User: The target is the zinc uptake regulator, a Fur family transcriptional regulator, from Bosea sp. CRIB-10.

Target sequence: MAQMTRSTDLDGLIALGTARARSRRQSLTPLRTQVLAVLAAQSRPLGAYDIQRALSASKHMSPISIYRSLEFLMEIGLVHRLATQSAYVLLKRPPAENETLLCLVCRSCGEVDEVSSPAVGQTLGSTLAAASFTPASRLMEVEGDCSDCRRRMSLSHPG

Starting binder: EEIEFEKVSPDLRYGFRRSPESDRPILVLRFRDDDGDEEDVEIEVSPRSRFPSLRRFFRRRRR

Folding the sequences together gives this model.
Amino acid sequence: MAQMTRSTDLDGLIALGTARARSRRQSLTPLRTQVLAVLAAQSRPLGAYDIQRALSASKHMSPISIYRSLEFLMEIGLVHRLATQSAYVLLKRPPAENETLLCLVCRSCGEVDEVSSPAVGQTLGSTLAAASFTPASRLMEVEGDCSDCRRRMSLSHPG
Amino acid sequence: EEIEFEKVSPDLRYGFRRSPESDRPILVLRFRDDDGDEEDVEIEVSPRSRFPSLRRFFRRRRR
Repeated sequence: MAQMTRSTDLDGLIALGTARARSRRQSLTPLRTQVLAVLAAQSRPLGAYDIQRALSASKHMSPISIYRSLEFLMEIGLVHRLATQSAYVLLKRPPAENETLLCLVCRSCGEVDEVSSPAVGQTLGSTLAAASFTPASRLMEVEGDCSDCRRRMSLSHPG
Repeated sequence: EEIEFEKVSPDLRYGFRRSPESDRPILVLRFRDDDGDEEDVEIEVSPRSRFPSLRRFFRRRRR
């Protein structure tokens, strides 16, 4: 009961990342922390070059080191790469190992929301087990339109 | 610019300052190596950040 339904602030997310890195005999290096912080500072998914530009104002960064940091952050479950946008998002509430998370991506504005559902998780788990498939991730991406964009579309003018 | 740093770990602190040009918050990460040398990394914060602690700095504090 130490952690109930609460948002994760930056220091909480860094602590989670540190713990998950240590369980893999790794560390949340300064570069990994910087990449995480850049993603936290933005509302929208960022490409690797967007992250590079955000960090280059302070120091030179190679694209390769940023990609490697992103790969690690994805491996420990803090970052998700959007399949259709070649962009990365920091999860606001990273799921527990057996928790299924729905990543709701607005195709119009690119904003991302997160939803968790026990019912979806159970069905997914049963389906994967029946297929003898071991998932690497329990994060699912769903594209759609957010309420703000739906309002703007419903107010569209004739030609 | 005075920055109140919050400690995250022995080797990492963070704080915020405001850009004089845009009045936008800038997240400052201060890393400390084994020799005690410190390095700052600055990241501009979006008003639409998904993290509550980062969003609270968009209430203007100039009075």

All structures and binding outcomes here are computed predictions, not measurements.

The first candidate changes the binder's Tyr14 to Lys and Val45 to Trp. Tyr14 packs against and hydrogen-bonds to target Asp11, while Val45 grazes target Ala41. Does predicted binding rise?

Model: No, it falls. Lys14 forms a salt bridge with target Asp11, and Trp45 lies against target Leu10, Ala40 and Ala41. However, binder Leu12, Phe31 and Ile43 lose their contacts with target Ile14, Thr33 and Leu55, respectively. The new contacts may come at the expense of the existing fit.

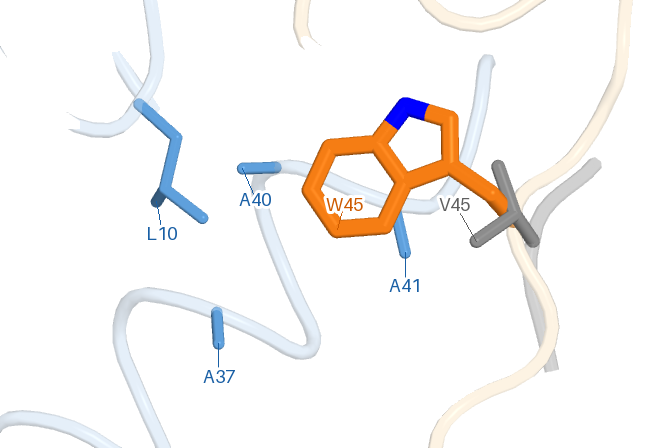
Val45 to Trp, with the old side chain in gray, the new in orange, and target Leu10, Ala37, Ala40 and Ala41 in blue. In every panel, a dashed line is a polar contact in that particular model; the discussion ignores those that don't recur across predictions.

User: Evaluate Ile43 to Val with Phe51 to Leu. Ile43, on the fourth strand, packs against target Ala37, Val38 and Leu55. Phe51, in a loop, touches target Thr8, Asp9, Leu13, Ala40 and Leu90.

Model: It is a better binder by prediction and becomes the baseline. Val43 keeps only target Val38, and Leu51 only target Ala40. The reduced packing doesn't explain the gain, and neither mutation can be credited alone.

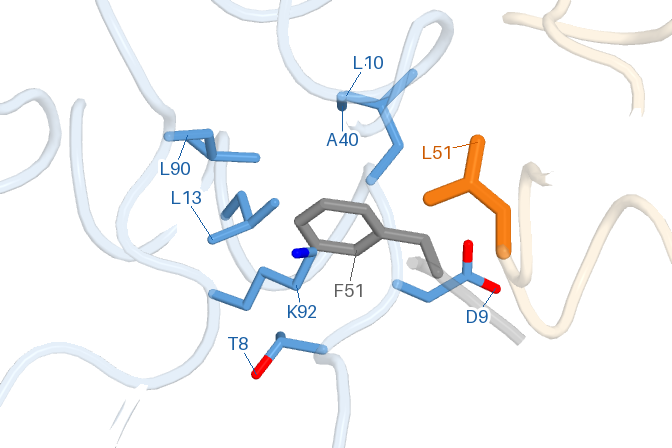
Phe51 to Leu, near target Thr8, Asp9, Leu13, Ala40 and Leu90.

User: Up, down or flat after Val45 to Pro, Ser49 to Val and Arg61 to Leu? Val45 now rests on target Ala41, Ser49 brushes target Ala40, Ala41 and Ser43, and Arg61 has no stable partner.

Model: Predicted binding is far down, with no reliable placement of the binder. Proline restricts the backbone and could distort the loop beside target Ala41, though any of the mutations might contribute.

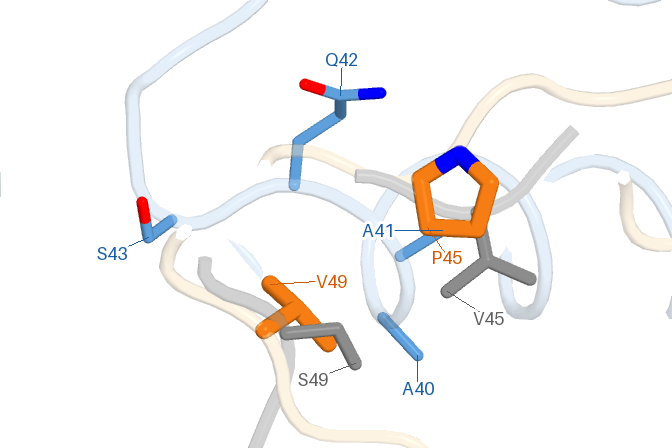
Ser49 to Val and Val45 to Pro, near target Ala40, Ala41, Gln42 and Ser43.

User: How do Tyr14 to Asp and Leu51 to Asn affect recognition? Tyr14, on the second strand, lies against target Leu10 and Asp11, and Leu51 against target Ala40.

Model: Predicted recognition suffers severely, and the binding arrangement becomes uncertain. Asp14 would bring negative charge toward target Asp11, while Asn51 would offer a polar amide to a nonpolar alanine. Either could be costly.

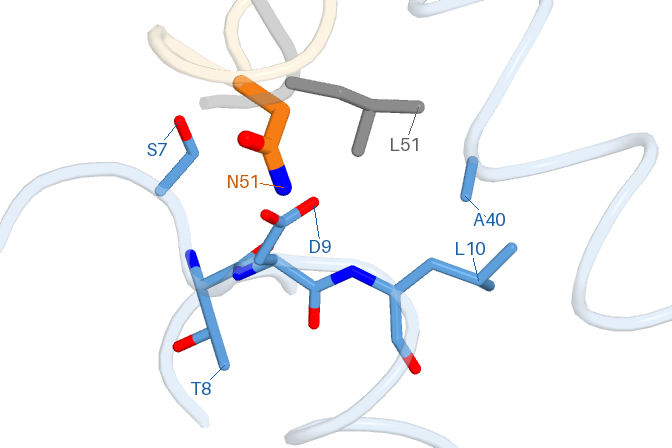
Leu51 to Asn, overlaid on the earlier pose, near target Asp9, Leu10 and Ala40.

User: Does a candidate with Asp37 to Asn, Val45 to Pro and Ser53 to Arg beat the baseline? Asp37 has no lasting contact, Val45 touches target Ala41, and Ser53, in the binder's helix, hydrogen-bonds to target Asp9 through backbone and side chain.

Model: No, it is predicted to be a far poorer binder, with no dependable pose. Pro45 again accompanies a large drop. Arginine might complement target Asp9 in charge, but may be too long to replace serine's close hydrogen bond.

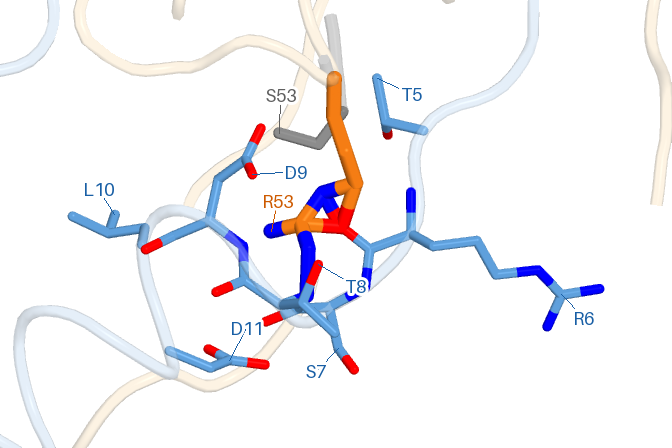
Ser53 to Arg, near target Ser7, Thr8, Asp9 and Leu10.

User: Does binding rise with Phe31 to Leu and Val45 to Leu? Phe31, on the third strand, covers target Pro30, Thr33 and Gln34, and Val45 meets target Ala41.

Model: No, it falls steeply in the prediction, and the binder finds no convincing position. Both mutations preserve hydrophobicity, so shape probably matters: leucine lacks phenylalanine's flat face and reaches farther than valine.

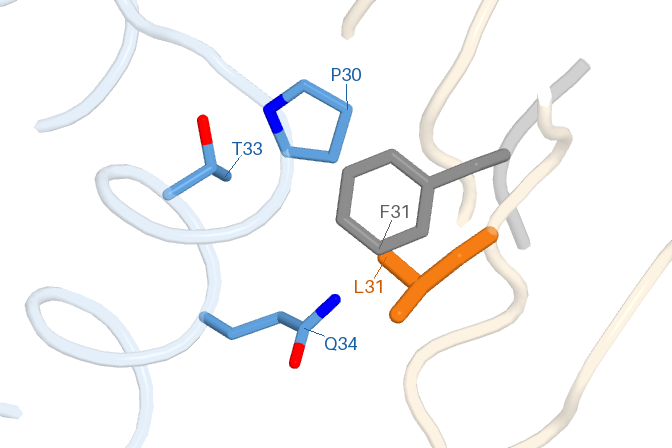
Phe31 to Leu, near target Pro30, Thr33 and Gln34.

User: Evaluate Val43 to Ile, Ser49 to Val and Arg61 to Leu. Val43 touches target Val38, Ser49 skims target Ala40, Ala41 and Ser43, and Arg61 makes no consistent contact.

Model: This is a better predicted binder and the new baseline. Ile43 regains target Ala37 and Leu55, and Val49 packs against target Ala41 and Gln42. Leu61 stays unengaged, and Leu51 loosens from target Ala40. Fuller nonpolar packing at 43 and 49 plausibly helps, though no mutation is isolated. Val49 and Leu61 also appeared in an earlier large drop, which adds to the suspicion on Pro45.

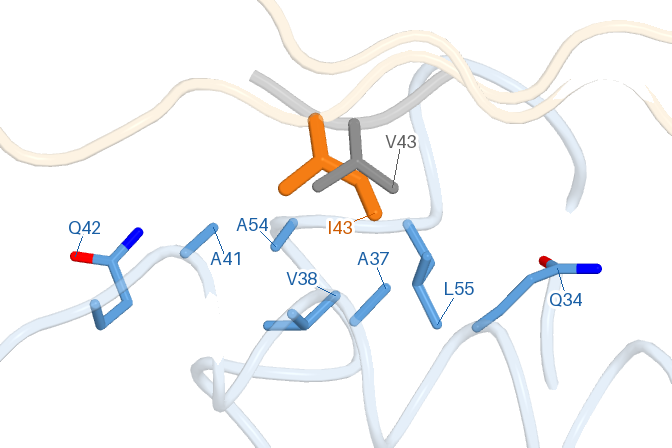
Val43 to Ile, near target Ala37, Val38 and Leu55.

User: Up, down or flat with Tyr14 to Leu and Phe31 to Ile? Tyr14 now hydrogen-bonds to target Asp9 and packs against target Leu10 and Asp11. Phe31 spans target Pro30, Thr33 and Gln34.

Model: Sharply down, as modelled. Leu14 has no steady partner, and Ile31 retains only target Gln34. The binder shifts, pulling its Val8 and Leu12 off target Ile14. These aliphatic side chains apparently cannot cover the surface that the rings did.

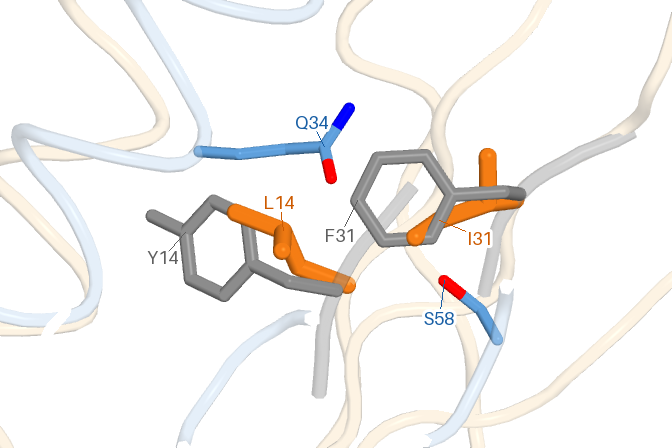
Phe31 to Ile and Tyr14 to Leu, with the old binder overlaid on the new pose and target Gln34 and Ser58 drawn.

User: What happens to recognition with Leu12 to Gln, Leu27 to Val and Leu29 to Met? Leu12 contacts target Ile14, Leu27 target Leu10, and Leu29 target Gln34 and Ala37.

Model: It is predicted to suffer greatly. Gln12 touches target Pro30 and hydrogen-bonds to target Thr33 and the backbone of target Leu28. Met29 adds target Thr33, but Val27 scarcely reaches target Leu10, and binder Glu44 loses its backbone bond to target Gln42. The added contacts seem poor compensation for weaker leucine packing.

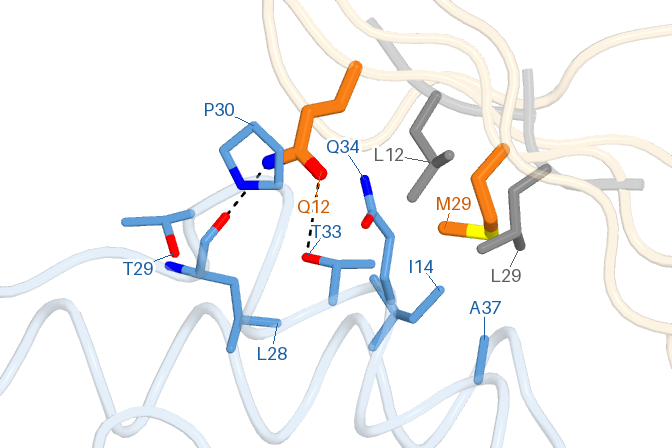
Leu29 to Met and Leu12 to Gln, near target Ile14, Leu28, Pro30, Thr33, Gln34 and Ala37.

User: Do Tyr14 to Phe and Leu51 to Phe improve on the baseline? Tyr14 bonds to target Asp9 and packs against target Leu10 and Asp11. Leu51 only grazes target Thr8, Asp9, Leu10 and Ala40.

Model: No, the predictions are on par, so the baseline stays. Phe14 keeps the packing without the hydrogen bond, and Phe51 settles against target Asp9, Leu10 and Ala40. The ring at 14 probably matters more than its hydroxyl, although the mutations could offset each other.

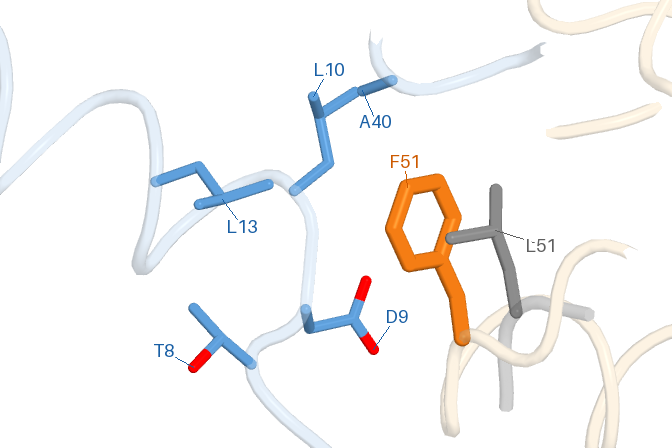
Leu51 to Phe, near target Asp9, Leu10 and Ala40.

User: Does binding rise after Leu27 to Ala and Glu44 to His? Leu27, on the third strand, touches target Leu10, and Glu44 bonds through its backbone to target Gln42.

Model: No, predicted binding falls. His44 preserves the backbone bond, but Ala27 loses target Leu10, and the binder moves, with its Val8 and Leu12 leaving target Ile14. Alanine is probably too short to support this hydrophobic patch.

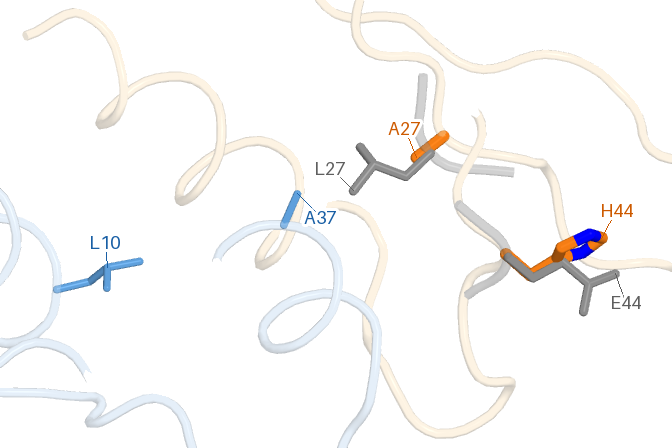
Glu44 to His and Leu27 to Ala, with target Leu10 and Ala37.

User: Evaluate Leu27 to Gln with Glu42 to Asn. Leu27 rests on target Leu10, while Glu42 lightly brushes target Ala54 and Ser58.

Model: It is a much worse binder in the prediction. Asn42 brushes the same residues, and Gln27 makes only glancing contact with target Leu10 and Ala37. A polar amide likely suits that surface poorly, though Asn42 may share the blame.

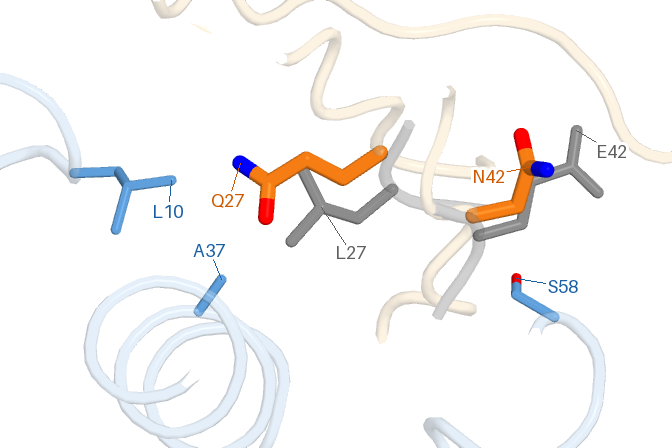
Leu27 to Gln and Glu42 to Asn, with target Leu10, Ala37 and Ser58.

User: Up, down or flat for Leu51 to Phe, Pro52 to Ala and Ser53 to Asp? Leu51 skims target Thr8, Asp9, Leu10 and Ala40. Pro52 packs against target Asp9, and Ser53 hydrogen-bonds to it.

Model: Far down, by prediction. Phe51 and Ala52 make no stable contact, Asp53 merely grazes target Ser7 and Leu10, and the binder shifts. Since Phe51 was tolerated before, the likelier causes are losing proline's packing and placing a negative charge by target Asp9.

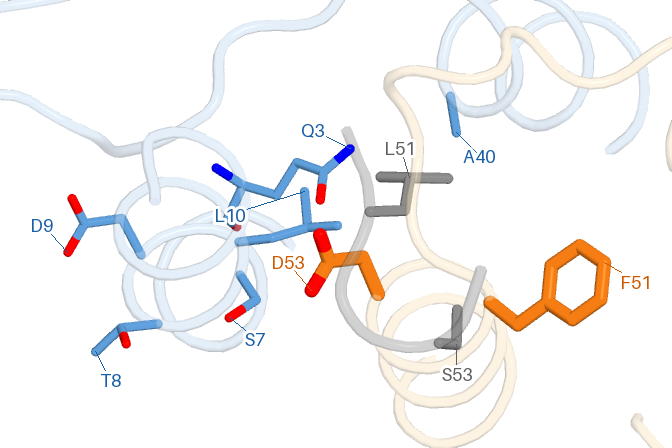
Ser53 to Asp and Leu51 to Phe, near target Ser7, Asp9, Leu10 and Ala40.

User: How does recognition respond to Glu44 to Ala and Arg50 to Ala? Glu44 has its backbone bond to target Gln42, and Arg50, in the loop, has no steady partner.

Model: Predicted recognition looks essentially the same, and the baseline is unchanged. Ala44 keeps the bond, and Ala50's backbone gains one to target Ser7. Neither long, charged side chain appears necessary.

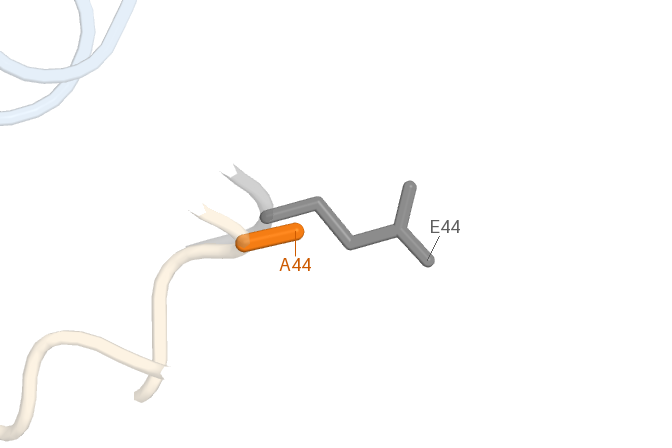
Glu44 to Ala, with no target residue close enough to draw.

User: Is a candidate with Leu29 to Phe, Asp40 to Gln and Arg56 to Glu better than the baseline? Leu29 packs against target Gln34 and Ala37, Asp40 grazes target Ser58, and Arg56 grazes target Asp9.

Model: No, it is expected to bind far more poorly, and its placement is unresolved. Phe29 might crowd the target helix, and Glu56 might repel target Asp9, but without a trustworthy pose these remain guesses.

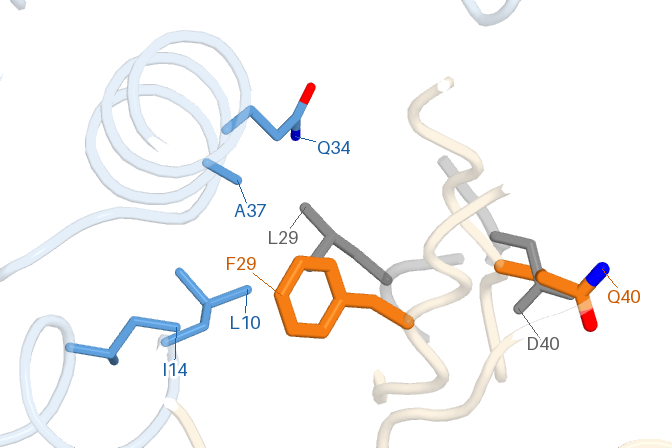
Leu29 to Phe and Asp40 to Gln, overlaid on the earlier pose, with target Leu10, Ile14, Gln34 and Ala37.

User: Does binding rise with Phe31 to Gln, Ser53 to Asp and Arg56 to Ala? Phe31 covers target Pro30, Thr33 and Gln34. Ser53 bonds to target Asp9, which Arg56 just brushes.

Model: No, computed binding falls. Gln31 keeps target Pro30 and hydrogen-bonds to target Gln34, but loses target Thr33. Asp53 and Ala56 have no lasting contacts, and the pose shifts. The new bond apparently cannot make up for losing both the ring and the hold on target Asp9.

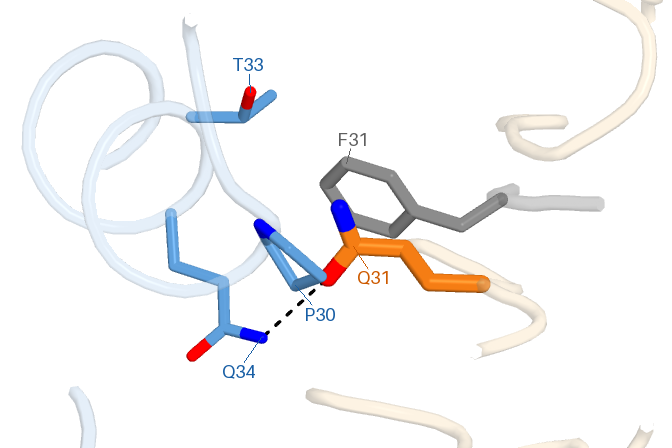
Phe31 to Gln, near target Pro30, Thr33 and Gln34.

User: Evaluate Phe31 to Met, Ile43 to Met and Pro52 to Asn. Phe31 touches target Pro30, Thr33 and Gln34, Ile43 touches target Ala37, Val38 and Leu55, and Pro52 touches target Asp9.

Model: It is a far worse predicted binder. Met31 keeps only target Gln34, Met43 trades target Ala37 and Leu55 for Ala41, and Asn52 loses contact. The binder again slides, taking its Val8 and Leu12 off target Ile14. Flexible side chains may hold this arrangement less well than rigid or branched ones.

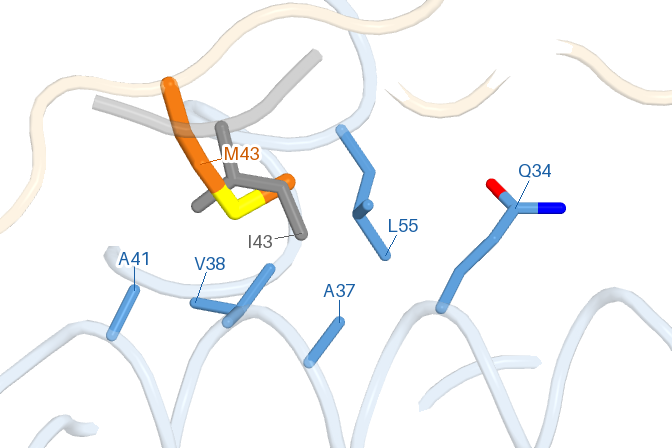
Ile43 to Met, near target Ala37, Val38, Ala41 and Leu55.

User: Which design is best overall, and what does this target want?

Model: The best is the baseline carrying Ser49 to Val, Phe51 to Leu and Arg61 to Leu, with Ile43 restored. It is predicted to bind far better than the start, with a confidently modelled interface.

Final binder: EEIEFEKVSPDLRYGFRRSPESDRPILVLRFRDDDGDEEDVEIEVSPRVRLPSLRRFFRRLRR

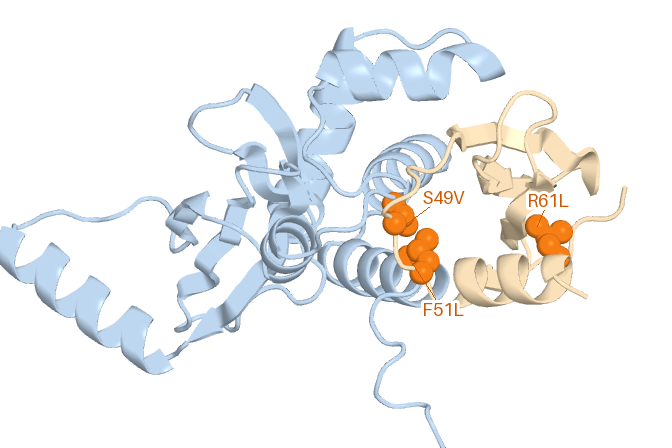
The final complex, with the target in pale blue, the binder in pale orange, and side chains that differ from the start as orange spheres.

The predictions favor a closely fitted, largely hydrophobic binder sheet, although combined mutations leave individual preferences tentative. Binder Val8, Leu12 and Leu27 cover target Ile14 and Leu10, with an aromatic ring at 14 alongside. Binder Leu29 and Phe31 meet the target helix around Gln34, and Ile43 reaches target Ala37, Val38 and Leu55.

In the binder's loop, they favor valines at 45 and 49 against target Ala41, and accept leucine or phenylalanine at 51. Binder Pro52 and Ser53 hold target Asp9. Binder positions 44 and 46 hydrogen-bond through their backbones, and 44 and 50 tolerate alanine.

They disfavor candidates that remove the rings at binder positions 14 or 31, put a shorter or polar residue at 27, place proline or larger residues at 45, or bring acidic side chains toward target Asp9 and Asp11.